# Substitutions in a minibinder against a cysteine rich repeat-containing protein

The target was a cysteine rich repeat-containing protein from Gammaproteobacteria.

Target sequence: MQLAKTATKILCTSLLSFGLIACSGHDPVPESKCGEVVKHAQKVLGAMAPSAGELMSQCKAADDSARGCVMAATKKGALAQCL

Starting binder: SAEEREDSRIFLRLLRAAIRARGDDDGDDRALLREAERRFEAERGAMPERTVRSMERNLRRMRERIAA

Folding the sequences together gives this model.
């Protein structure tokens, strides 16, 4: 189980690696789309989901980037990290 | 209300910690619930009573959904 570290050496070959953090591929999502964001969060979290009202409150308080992160997440862990 | 949002944030943080501890994103929901319950019991002494009631309500709802 020690294969995860092997790829680390190749990431330093490019001079442009430094400062690039936008490889997640999630677009910002406006607050007006929180209905869709909450539905997606409920689907991903399943039985673990807070109430719809709690999710809506969190969605409205989030910034556009966080909402986009949620929409891009397909796993509970990934979605939880957006928050 | 601001208190409800704070309680929701605490619950989401609790869930995040439980998911990370299990490494089980799409796996056994019952195991995730048990881990969340363990973490809640460890932290409840530092929580306001309102927050404790909120966490208990959320965990009970999750248990009911998993049992159904």
């Amino acid at each position: 189980m020690q294969l995860a570290k092997t790829a680390t050496k190749i990431l330093c070959t490019s001079l442009l690696s430094f400062g690039l953090i936008a490889c997640s591929g999630h677009d910002p999502v406006p607050e007006s789309k929180c209905g869709e964001v909450v539905k997606h969060a409920q689907k991903v979290l399943g039985a673990m989901a807070p109430s719809a009202g709690e999710l809506m409150s969190q969605c409205k308080a989030a910034d556009d980037s966080a909402r986009g992160c949620v929409m891009a997440a397909t796993k509970k862990g990934a979605l939880a990290q957006c928050l | 209300s601001a208190e409800e949002r704070e309680d929701s944030r605490i619950f989401l943080r609790l869930l995040r910690a439980a998911i990370r501890a299990r490494g089980d994103d799409d796996g056994d929901d019952r195991a995730l619930l048990r881990e969340a319950e363990r973490r809640f019991e460890a932290e409840r002494g530092a929580m306001p009573e309102r927050t404790v009631r909120s966490m208990e309500r959320n965990l009970r709802r999750m248990r009911e959904r998993i049992a159904a």

Every structure and outcome here came from computed predictions, not from measurements.

## L to M at position 12, G to A at position 27

This variant was predicted to bind about as well as the starting binder, which remained the working design. In the binder's first helix, L12 rested against target P50, Q58 and L83, and methionine, also hydrophobic, kept P50 and Q58. Loop position 27 had no steady contact either way.

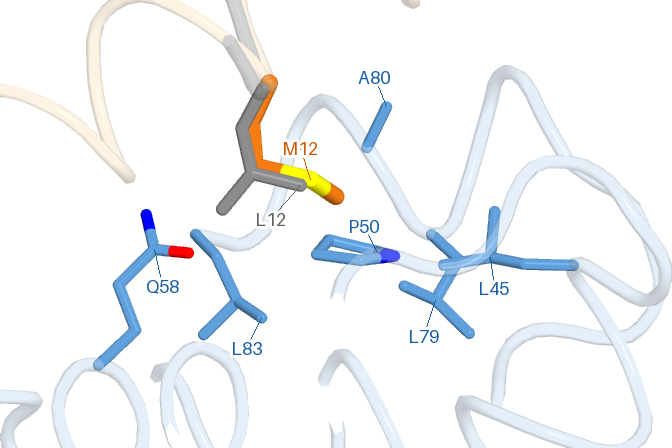
L to M at position 12 near target P50, Q58 and L83, with the old side chain gray, the new one orange and target residues blue. Only one of the repeated predictions is pictured each time, with dashes for its possible hydrogen bonds; the text goes by what most predictions agree on, which may be fewer bonds.

## F to I at position 11, D to A at position 25, M to L at position 62

The predicted effect on binding was unfavorable. Binder F11 had touched target P50, and M62 in the third helix had touched target M48. Loop residue D25 had met target K75 and hydrogen-bonded to the G77 backbone. The candidate could not be placed reliably, so which substitution mattered was unclear.

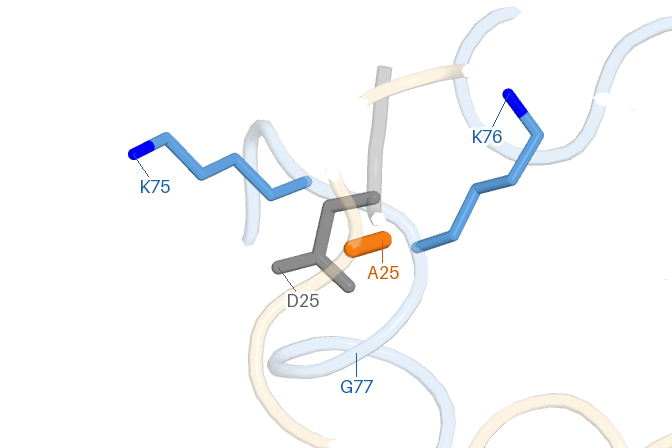
D to A at position 25 beside target K75, K76 and G77.

## F to Y at position 11, R to A at position 65

This mutant was expected to bind more avidly and became the working design. Y11 kept the contact with target P50 and added packing and a backbone hydrogen bond at target M48. In the third helix, A65 still touched target A47 but lacked arginine's hydrogen bonds to the A47 and A49 backbones. Those bonds appeared dispensable, though either substitution could have supplied the gain.

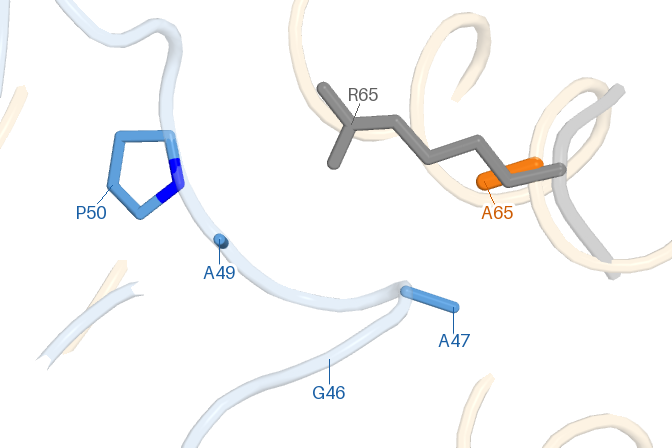
R to A at position 65 beside target A47 and A49.

## Y to L at position 11, D to G at position 24, S to V at position 54

The prediction: a far better binder, carried forward as the working design. L11 stayed on target P50 but gave up tyrosine's contacts with target M48. Binder position 24 had no steady contact, and position 54 only grazed target E54, before and after. Elsewhere, binder S1 and E4 gained hydrogen bonds to target S57. Leucine may have let the first helix settle better, but its effect was not isolated.

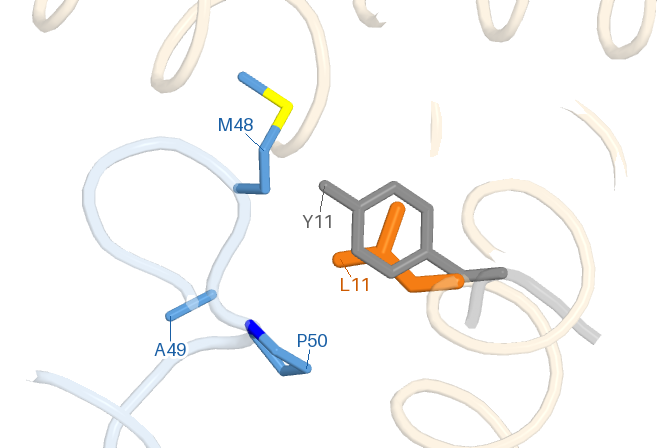
Y to L at position 11 beside target M48, A49 and P50.

## D to G at position 7, R to K at position 16, R to A at position 22

This variant was a weaker predicted binder than the working design. K16 kept arginine's contact with target Q81 but lost the packing and backbone hydrogen bond at target A80. G7 removed a negative charge near target E54, yet also lost the packing there, and glycine tends to loosen helices. Position 22 stayed off the interface.

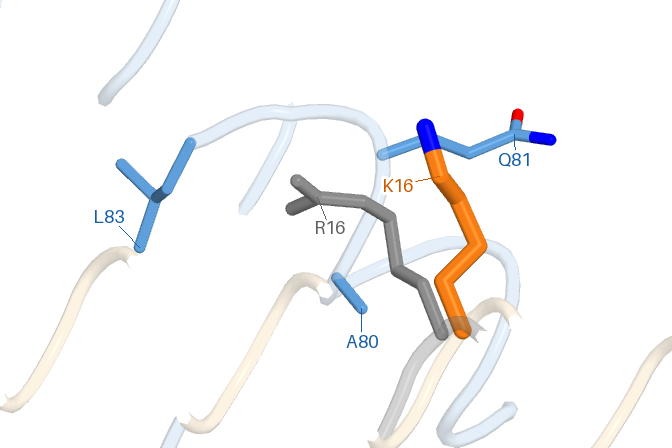
R to K at position 16 beside target A80 and Q81.

## E to Y at position 4, L to F at position 11

The modelled effect on binding was strongly unfavorable. Y4 spread over target G53, E54 and S57 but lost glutamate's hydrogen bond to S57. F11 reached target M48 as well as P50. Meanwhile, binder R5 stopped packing against target Q58 and binder D7 left target E54, suggesting that the rings disturbed how the helix sat.

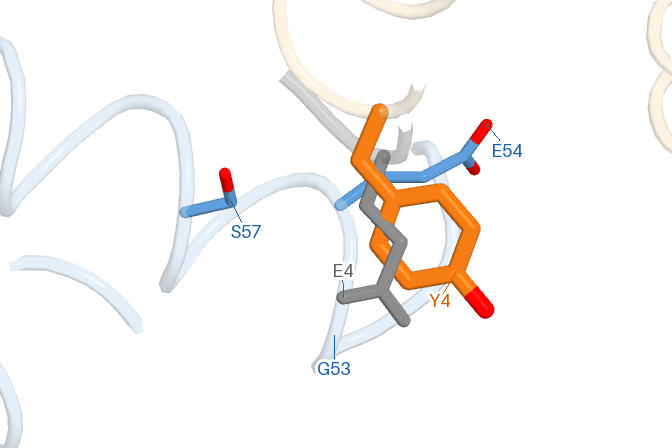
E to Y at position 4 beside target G53, E54 and S57.

## D to N at position 29, V to P at position 54

This mutant was expected to bind far less avidly than the working design, and its placement was uncertain. In the second helix, D29 had touched target M48 and formed a salt bridge with target K76, which neutral asparagine cannot make. Proline may also have distorted the binder's third helix.

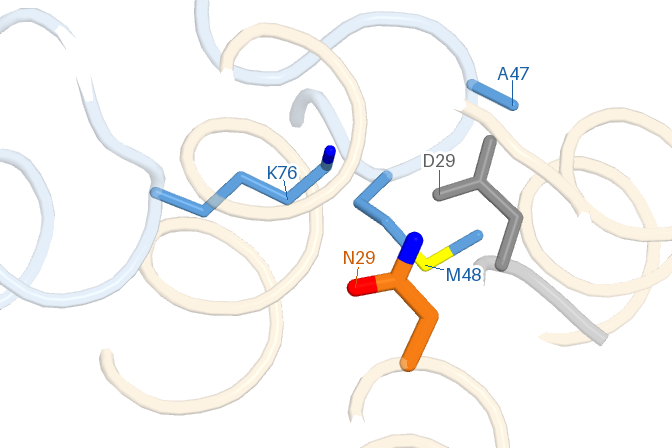
D to N at position 29 near target M48 and K76, with the variant laid onto the earlier design's pose.

## D to G at position 7, S to H at position 8, I to D at position 19

The computed result: a far worse binder, with no dependable bound structure. D7 had touched target E54, while small S8 had fitted among target P50, E54 and Q58, hydrogen-bonding to Q58. Histidine may have been too bulky there. Aspartate also put a charge where hydrophobic I19 had leaned on target K76.

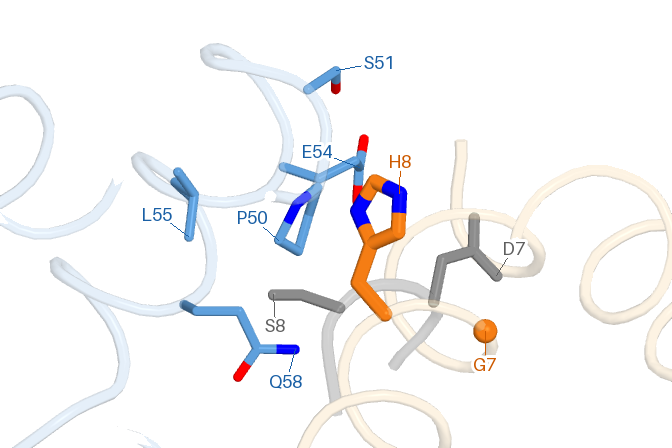
S to H at position 8 and D to G at position 7 near target P50, E54 and Q58.

## S to Y at position 1, E to T at position 4, V to S at position 54

This variant was predicted to be a much weaker binder than the working design. Binder S1, through a backbone bond, and E4 had both hydrogen-bonded to target S57. Y1 merely brushed that residue and T4 only packed there, so the lost bonds plausibly contributed. Binder position 54 remained marginal to the interface.

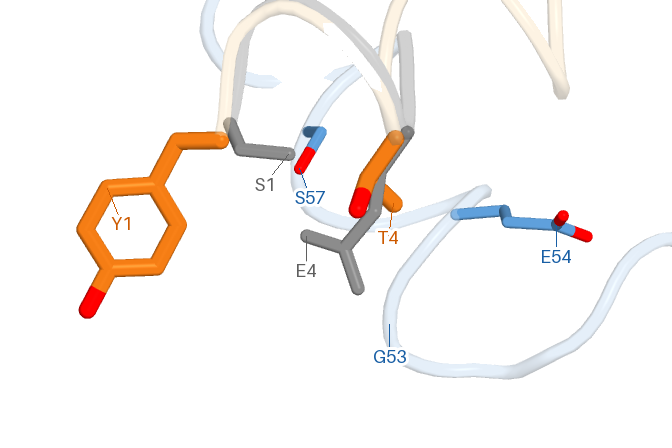
E to T at position 4 and S to Y at position 1 near target E54 and S57.

## D to Y at position 29, L to W at position 33

Predicted effect against the target: highly unfavorable. Tyrosine removed the charge that had paired with target K76, and tryptophan added bulk where L33 had scarcely reached target M48. Both candidates replacing D29 lacked a credible pose, hinting that the salt bridge mattered, although neither changed it alone.

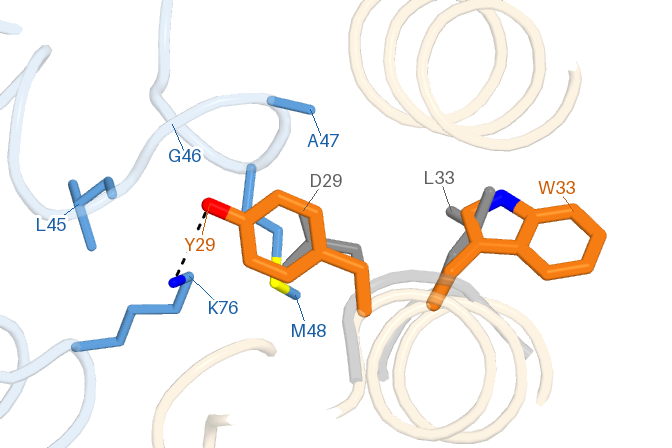
D to Y at position 29 and L to W at position 33 near target M48 and K76.

## D to A at position 7, L to M at position 12

This mutant was expected to bind less avidly than the working design. M12 added target L45 and A80 to leucine's contacts with P50 and L83. However, A7 no longer met target E54, and binder S1 and E4 lost their hydrogen bonds to target S57. The extra packing apparently did not compensate.

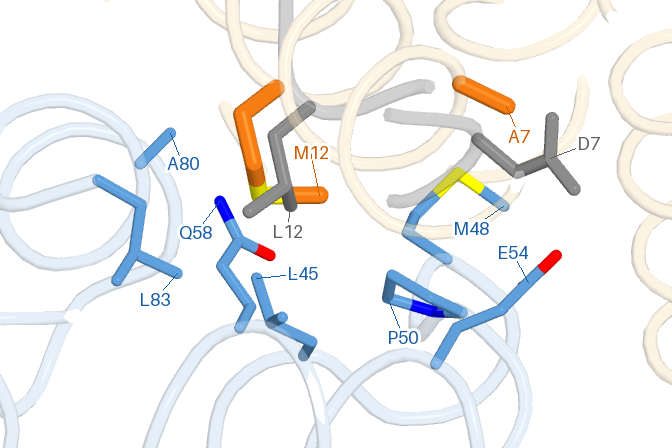
L to M at position 12 and D to A at position 7 near target L45, P50, E54 and L83.

## E to N at position 4, R to N at position 5

The prediction: a better binder, which became the working design. N4 stayed against target E54 but lost the hydrogen bond to S57, while N5 kept target S57 and Q58 and released A61. Binder N58 gained a hydrogen bond to target E54. Removing a negative charge beside that glutamate may have helped, though neutrality alone seemed insufficient, since candidates with Y4 or T4 had fared badly.

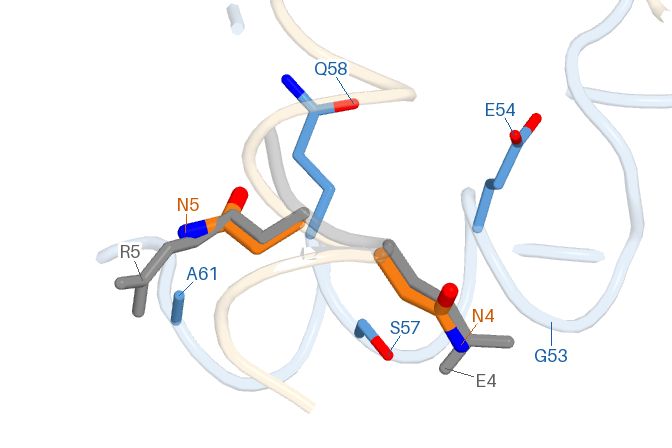
R to N at position 5 and E to N at position 4 near target E54, S57 and Q58.

## S to A at position 8, R to L at position 20

This variant was a far weaker predicted binder than the new working design. A8 touched target P50, E54 and Q58 but lacked serine's hydrogen bond to Q58. Binder R16 and N58 also lost their hydrogen bonds to the target. Position 20 made no steady contact either way, so the missing hydroxyl was a plausible but unproven cause.

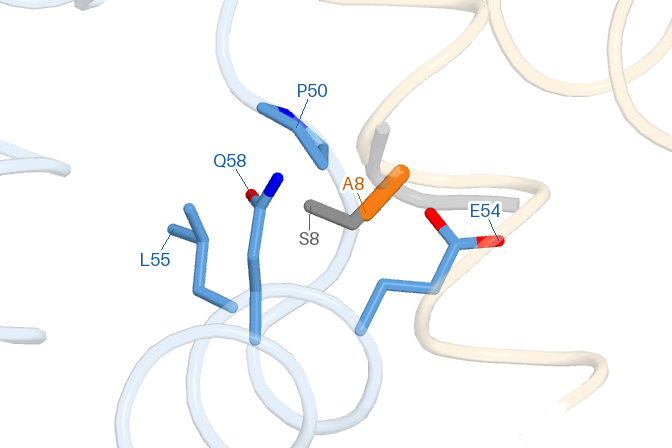
S to A at position 8 beside target P50, E54 and Q58.

## I to L at position 19, L to M at position 32

The computed effect on binding was sharply unfavorable. L19 kept target K76 but lost G77, while M32 retained only a glancing contact with target M48. Binder N58 lost its hydrogen bond to target E54. These modest changes did not readily explain so large a drop.

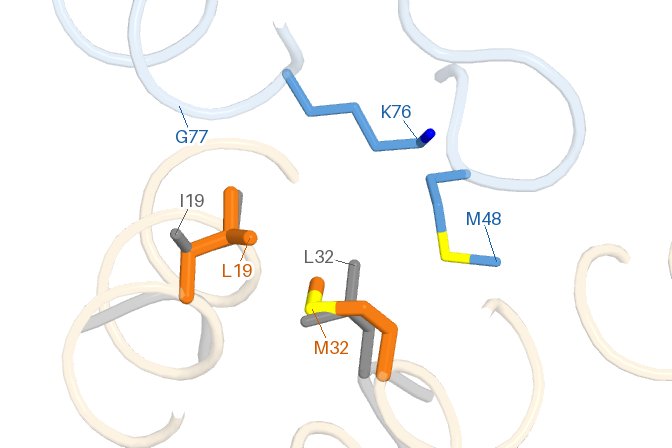
I to L at position 19 and L to M at position 32 near target M48, K76 and G77.

## L to A at position 11, L to S at position 32

This mutant was expected to bind much less avidly than the working design. A11 lost leucine's hold on target P50, probably being too short to reach. S32 did contact target M48, which leucine had only skimmed, but a small polar residue may have weakened the binder's own packing.

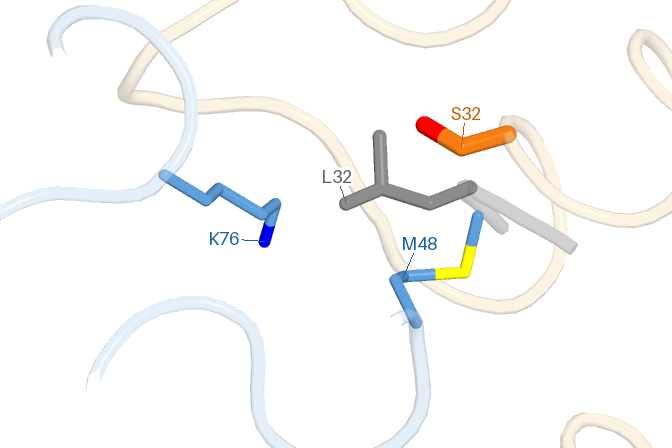
L to S at position 32 beside target M48 and K76.

## R to W at position 16, I to Y at position 19

The modelled result: a worse binder, in a shifted pose. R16 had sat at target A80 and Q81, whereas W16 reached a largely hydrophobic patch including target L45, P50, L55 and L83. Y19 traded target K76 and G77 for L45 and M48. Binder S1 and N5 lost their contacts around target S57, suggesting that accommodating the rings cost the helix its N-terminal grip.

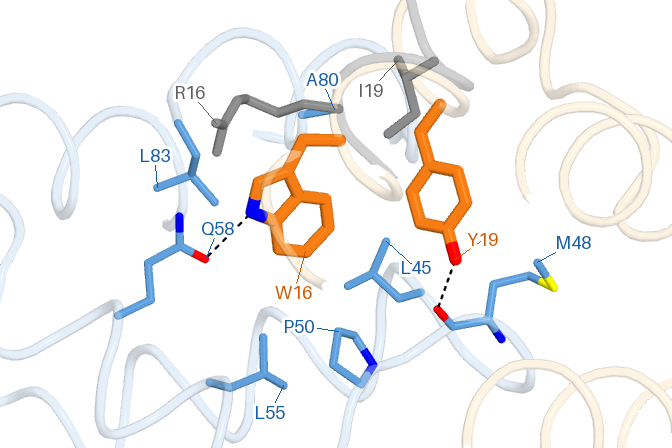
R to W at position 16 and I to Y at position 19 near target L45, M48 and P50, with the old binder laid onto the new pose.

## N to R at position 5, G to A at position 27, R to Q at position 61

This variant was predicted to be a far weaker binder than the working design. R5 replaced asparagine's packing against target S57 and Q58 with a backbone hydrogen bond to Q58, and binder S1 lost its bond to target S57. R61 had lightly touched target A49, P50, S51 and E54, but Q61 brushed only S51. Position 27 stayed clear. A looser N terminus may again have contributed.

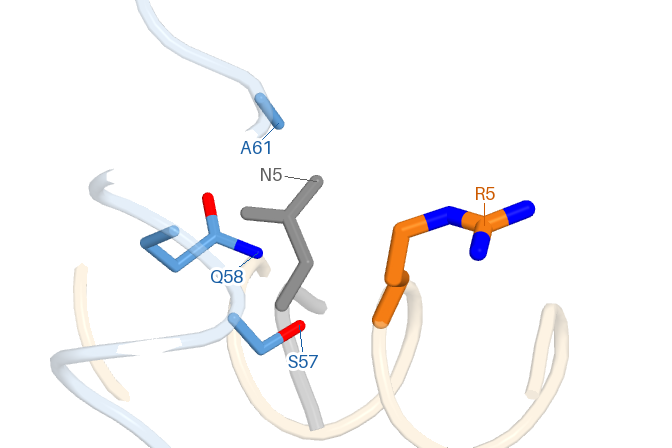
N to R at position 5 beside target S57, Q58 and A61.

## The final design and what the predictions favored

The best design was the candidate that introduced N4 and N5, and it also carried L11, G24, V54 and A65. It had a confidently modelled interface and was predicted to bind far better than the start.

Final binder: SAENNEDSRILLRLLRAAIRARGGDDGDDRALLREAERRFEAERGAMPERTVRVMERNLRRMREAIAA

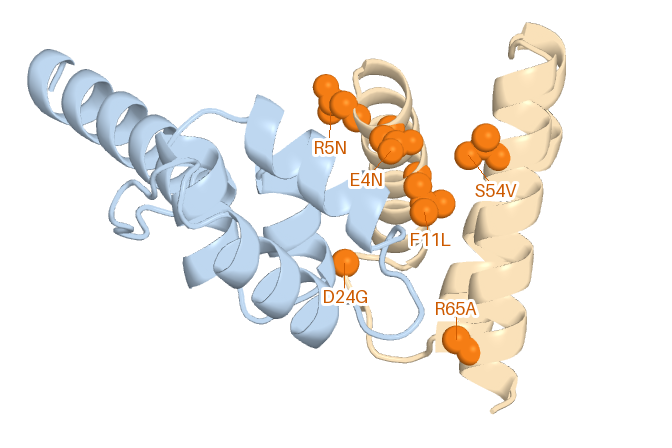
The whole final complex, with the target pale blue, the binder pale orange and side chains that differ from the start as orange spheres.

The binder's first helix carried most of the interface. Near its start, the predictions favored compact polar residues (S1, N4, N5 and S8) against target E54, S57 and Q58, with S8 hydrogen-bonding to Q58. Further along, they favored medium aliphatic side chains: L11 and L12 on target P50, and I19 on target K76 and G77. They also favored keeping R16 bonded to the target's A80 backbone and D29 paired with target K76. Hydrophobic binder residues L15, M62 and I66 surrounded target M48, and alanine sufficed at position 65.

The predictions went against candidates that put aromatic rings at binder positions 1, 4, 8, 16 or 19, shrank L11 to alanine, removed the S8 hydroxyl or the D29 charge, or placed glycine or proline in a helix. Because substitutions always came in groups, these preferences were inferences about individual positions. Extra packing at one site repeatedly failed to improve predicted binding when hydrogen bonds to target S57 were lost with it.